Side-chain substitutions in a minibinder for a STAS domain protein

The starting design was a helical minibinder of 86 residues that rested mainly its fourth and fifth helices against the target, a STAS domain-containing protein from a Deltaproteobacteria bacterium. All structures and outcomes here were computed, and none was confirmed by experiment.

Target sequence: MAANFRISTRKDADGIHLRLQGDFDGSSAYELLNVLKSRCRGISRVFIHTGRLRSVHPFGLGVFGSNLDFLKNRAVRVVYCGRHAAEISPGVRP

Starting design: MSKKEKKFIKRAEKFIEKNPEIFEDNIKDAESMKELLKLLLKVYKALVKGDMSQILKILEKYPPNIRKLALKIMSELYPKIKKDNQ

Computed backbone of the complex, before any changes:
């Protein structure tokens, strides 16, 4: 269960950094989407750091990857970093 | 309900029963359980059709605590759902 899931936010000169910790399931994906929608308005770059994730659930990948259309209308680049970056990046999941 | 839908509902009921912390905050009586199971079935149908974007649209009609609960339950049941629908 994703009770241990956390998103730590830090802003610097490069943009906003979101550090994911714990288990990435459907609820985790929903929380990350909400952070992207609400806290990253007016930001040109968002860095999603996946290195502290303990696990990645297939349903979480589906929820996240299928609900990113809102980014099409924003001038924001989302950069995925760390051990799970390839799994979570939407480039594999249209 | 179809046979696969009934199987999914029974699994969802068992999962909720095995995790009593769910009952303390969100599911206090049979009517609340019935409403949650109706929601889960809607999400299940969208999942089986491959319409993952529809899942969040369905959930937007419900309070945040119910959305998170449904997503946790679906995350746990997803491997069996995929197996049953292959």

Binder residues L47, M52, I55, L71, M74 and Y78 gathered around the target's F59, while L56, R67 and L71 met the target's Y30. The binder's S75 hydrogen-bonded to the backbone of target G26. Each trial made its substitutions on the best design so far.

Trial 1 changed L to V at position 47 and K to R at position 68, giving a better predicted binder. The shorter V47, in helix 3, drew back from target F59, and position 68, in helix 5, only grazed target S27 with either side chain. These contacts did not explain the gain. Both substitutions were kept.

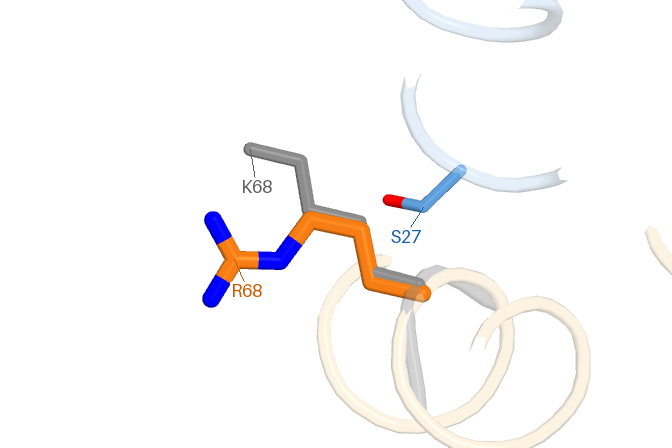
K to R at position 68 near target S27, with the old side chain gray, the new one orange and the target blue. The close-ups each come from a single predicted structure, whose polar contacts are dashed; the discussion ignores those that don't recur across predictions.

Trial 2 combined K to E at position 18, K to N at position 38 and S to K at position 53, and predicted binding was about unchanged. The first two positions lay off the interface. In helix 4, K53 turned a glancing contact with target S66 into packing and formed a salt bridge to target D69, for no net benefit. None was retained.

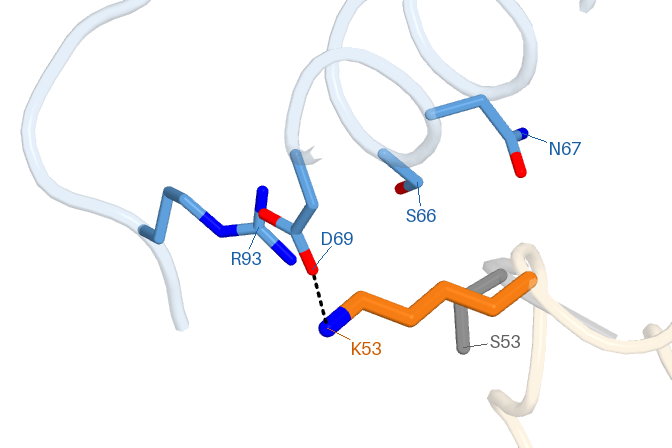
S to K at position 53, with target S66, N67 and D69.

Trial 3, S to T at position 53 and L to Y at position 56, produced a far poorer predicted binder. T53 packed against target S66. Also in helix 4, Y56 kept the leucine's contacts with target Y30 and L33 but left N67 for N34 and K37. Despite a new hydrogen bond to N34, the larger ring may have fitted badly.

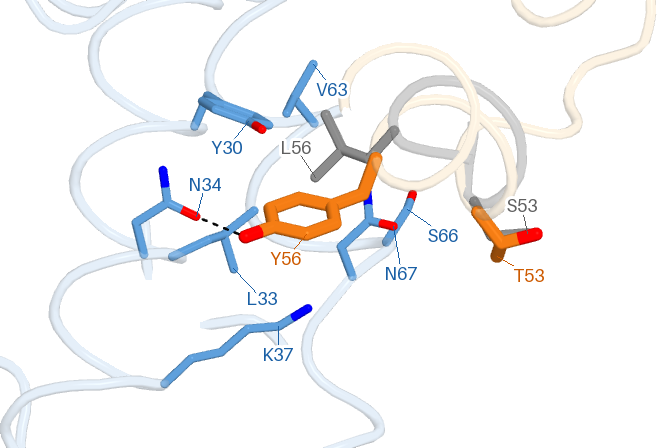
L to Y at position 56 and S to T at position 53, with target Y30, N34 and S66.

Trial 4 repeated S to T at position 53 and L to Y at position 56, adding M to W at position 74. It too was a far poorer predicted binder than the best design so far. M74 had lain against target F59, but the new complex was too uncertain for its contacts to be read.

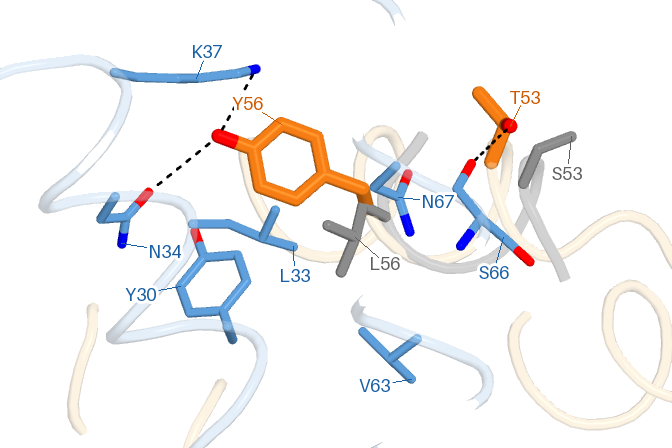
L to Y at position 56 and S to T at position 53, with target Y30, L33 and N67.

Trial 5 changed M to Q at position 52, S to A at position 53 and L to F at position 71. Predicted binding fell sharply. The polar Q52 lost methionine's contacts with target F59 and V63, while A53 stayed peripheral. F71 kept the leucine's partners, but binder R67 lost its hydrogen bond to target Y30. Lost hydrophobic cover and crowding were both plausible causes.

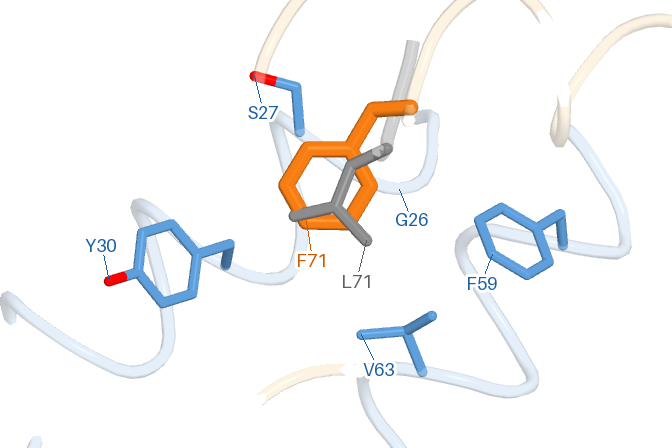
L to F at position 71, with target G26, S27, Y30 and F59.

In trial 6, I to V at position 22 and L to A at position 71 made a poorer predicted binder. V22, in helix 2, let go of target M1. A71 still touched target G26 and S27 but no longer reached Y30 or F59, suggesting that a methyl group was too short to bridge the two rings.

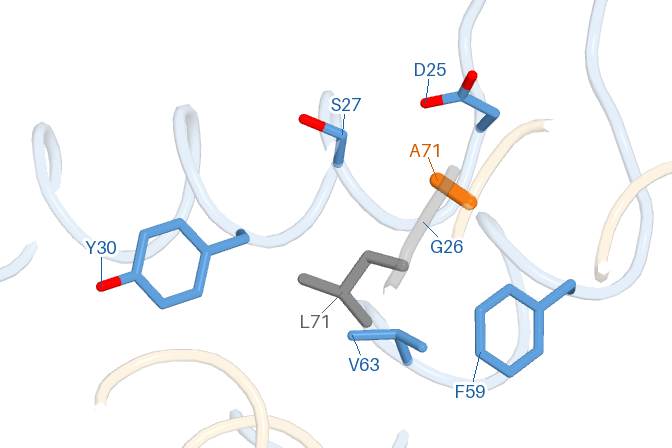
L to A at position 71, with target G26, S27, Y30 and F59.

Trial 7 brought V to Y at position 43, S to Q at position 75 and Y to W at position 78, and the predicted binder was much poorer. Y43 only skimmed the target. Q75 kept the hydrogen bond to target G26 but left D25, and W78 lost target P58. Binder M52 also lost target F59, G62 and V63, so the added bulk may have displaced helix 4.

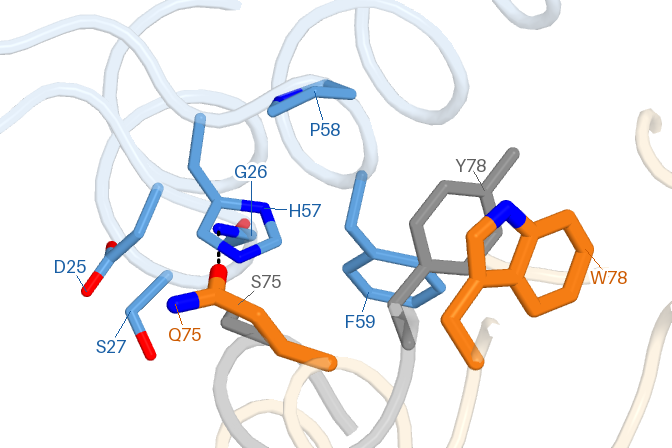
S to Q at position 75 and Y to W at position 78, with target G26, P58 and F59.

Trial 8 changed F to T at position 15, K to N at position 72 and Y to V at position 78, yielding a far poorer predicted binder. T15 lost target M1, and V78 lost target P58. The neutral N72 hydrogen-bonded to target S27 but gave up lysine's salt bridge to D25. Any of these losses could have mattered.

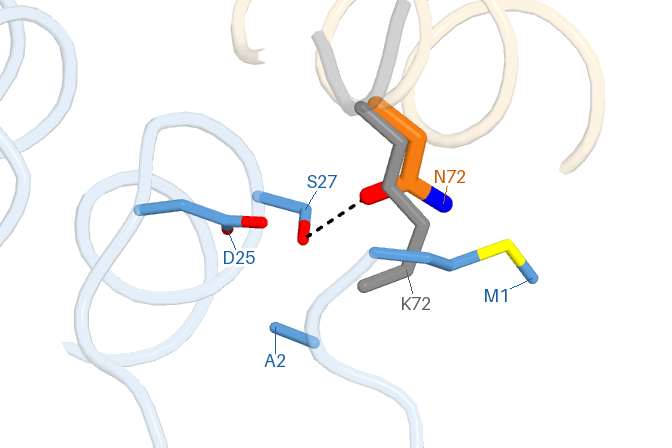
K to N at position 72, with target M1, D25 and S27.

Trial 9 paired I to T at position 55 with R to W at position 68, and predicted binding was poorer. W68 merely brushed target S27, as arginine had. The smaller, polar T55 in helix 4 lost target F59, as did binder L71, so thinner packing around that ring was a likely cause.

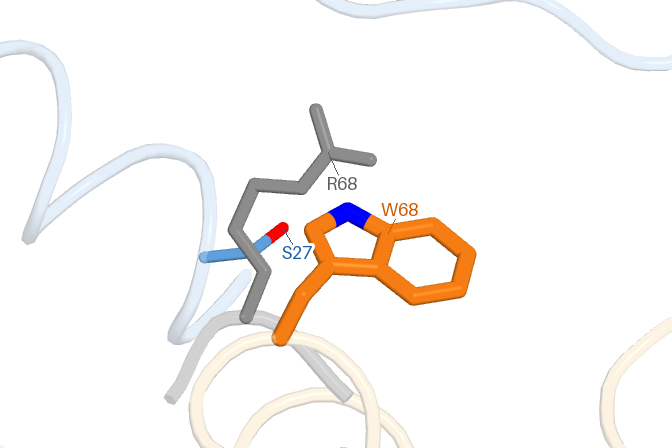
R to W at position 68, beside target S27.

Trial 10 changed F to L at position 15, E to L at position 35 and K to N at position 38. The result was a better predicted binder and became the best design so far. L15, in helix 1, met target M1 as phenylalanine had, and the two helix 3 positions stayed off the interface. The contacts left the improvement unexplained.

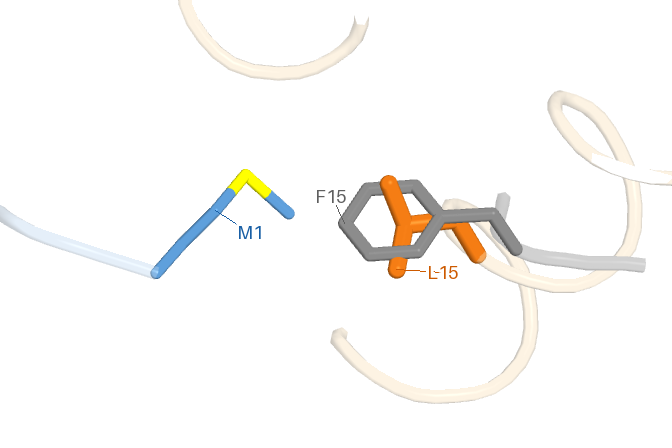
F to L at position 15, beside target M1.

Trial 11, K to E at position 6 and R to K at position 68, gave a comparable predicted binder and was not carried forward. Position 6 had no stable target contact, and either basic residue at 68 only grazed target S27. This hinted that the arginine from trial 1 was dispensable.

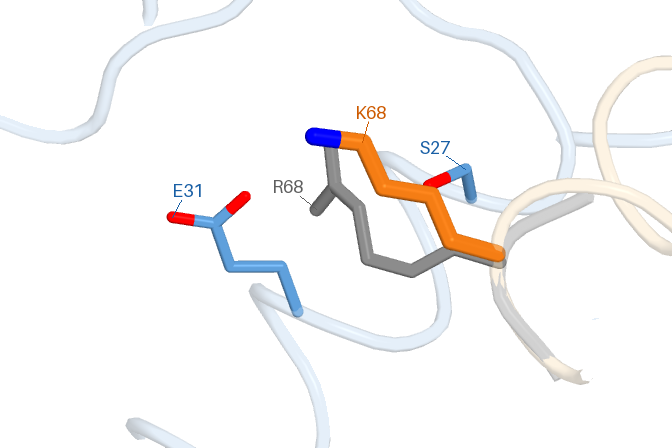
R to K at position 68, with target S27 and E31.

In trial 12, L to N at position 71 and I to M at position 73 left a far poorer predicted binder. Position 73 stayed clear of the target. N71 lost target Y30 and F59, and binder S75 lost its hydrogen bond to target G26. A polar amide probably suited the space between the aromatic rings badly.

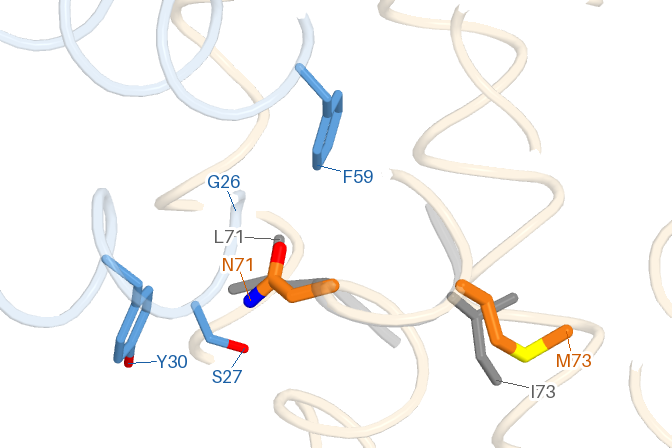
L to N at position 71 and I to M at position 73, with target Y30 and F59.

Trial 13 changed N to F at position 19, K to Q at position 72 and Y to F at position 78. Predicted binding held roughly level, and the set was dropped. F19, in a loop, lost target M1, and Q72 lost lysine's bonds to target A2 and D25, which argued against the salt bridge being essential. F78 still covered target P58 and F59 without tyrosine's hydroxyl.

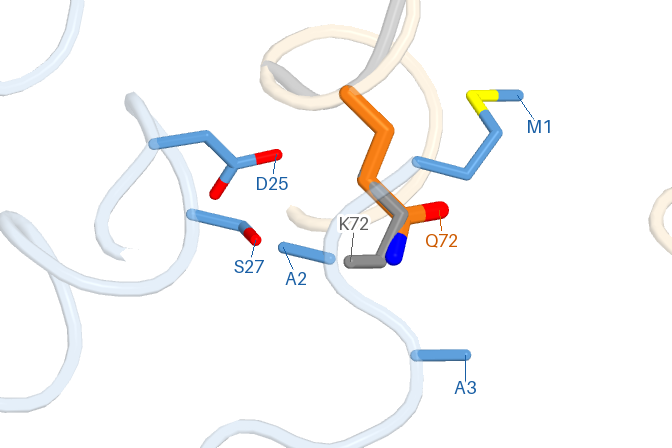
K to Q at position 72, with target M1, A2 and D25.

Trial 14 combined L to V at position 59, L to A at position 71 and E to G at position 76, for a much poorer predicted binder. V59 kept target Y30, but A71 again lost target Y30 and F59, and G76 lost target M1. The polar links to target D25 and G26 also disappeared, perhaps because glycine loosened helix 5.

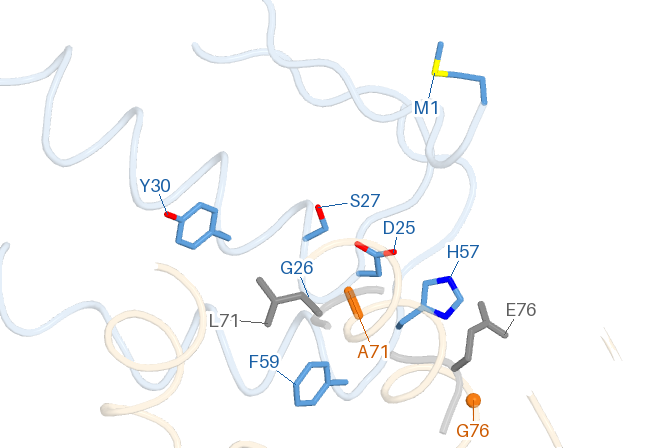
L to A at position 71 and E to G at position 76, with target M1, Y30 and F59.

With I to D at position 55 and L to Y at position 71, trial 15 was a far poorer predicted binder. D55 lost target F59, Y71 exchanged target Y30 for V63, and binder L56 lost target Y30, L33 and N67. A charge beside the hydrophobic patch, an oversized ring, or both may have disturbed the fit.

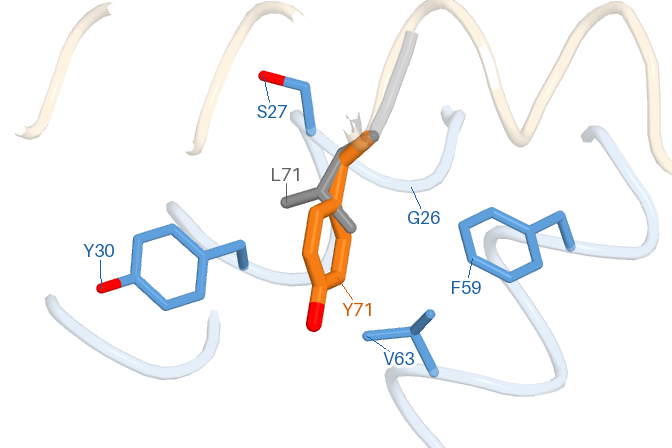
L to Y at position 71, with target Y30, F59 and V63.

Trial 16 changed M to Y at position 52 and Y to V at position 78, and a poorer predicted binder resulted. Y52 preserved methionine's contacts, including a backbone hydrogen bond to target N67. V78 held target F59 but fell short of P58, making it the likelier cause, though it was not tested alone.

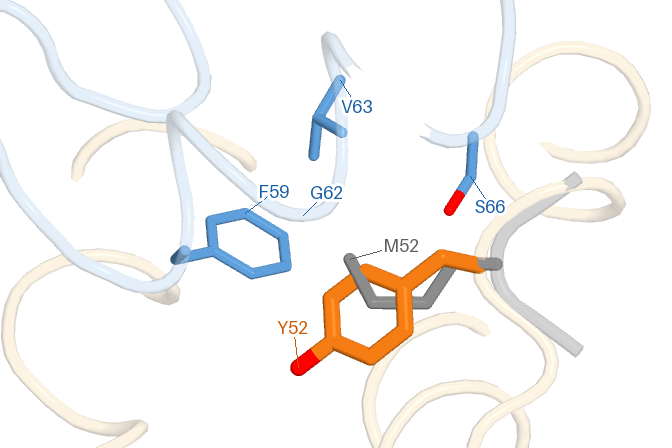
M to Y at position 52, with target F59, G62 and V63.

Trial 17, M to I at position 74 and Y to W at position 78, made predicted binding poorer. Both helix 5 residues kept target F59, and W78 kept target P58, so the contacts offered no clear reason. Side-chain shape may have mattered.

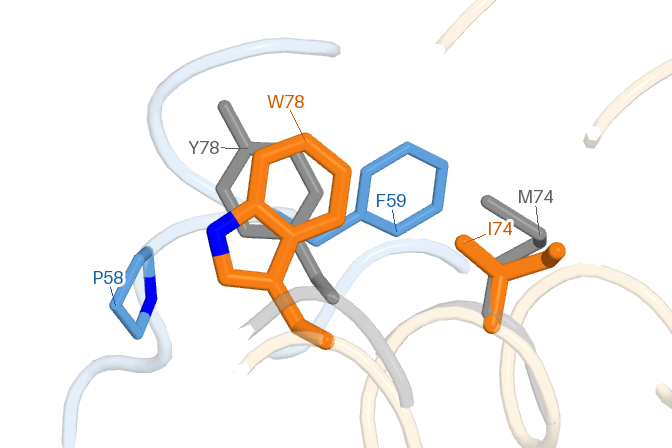
Y to W at position 78 and M to I at position 74, with target P58 and F59.

The best design overall came from trial 10 and was a far better predicted binder than the start, with a confidently modelled interface. It carried V47 and R68 from trial 1, along with L15, L35 and N38.

Final design: MSKKEKKFIKRAEKLIEKNPEIFEDNIKDAESMKLLLNLLLKVYKAVVKGDMSQILKILEKYPPNIRRLALKIMSELYPKIKKDNQ

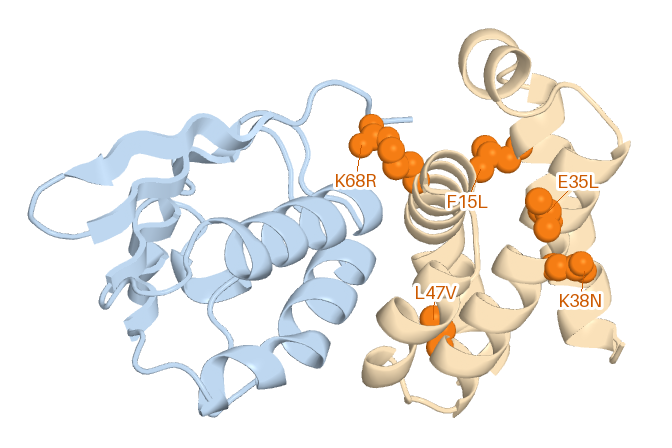
The final complex, with the target pale blue, the binder pale orange and the side chains that differ from the start as orange spheres.

The predictions favored close hydrophobic packing around target F59 and Y30, and the gains came from substitutions at its edge or beyond. On the binder, this meant leucine at 71 to span both rings, nonpolar M52, I55 and M74 against F59, and L56, L59 and the hydrogen-bonding R67 against Y30. They also favored a small hydrogen-bonding residue at 75, facing target G26, and tyrosine or phenylalanine at 78, over target P58. Substitutions always came in groups, so individual effects remained inferences, but the patterns to avoid were smaller, polar or aromatic replacements for L71, polar residues at 52 or 55, tyrosine at 56, and valine or tryptophan at 78.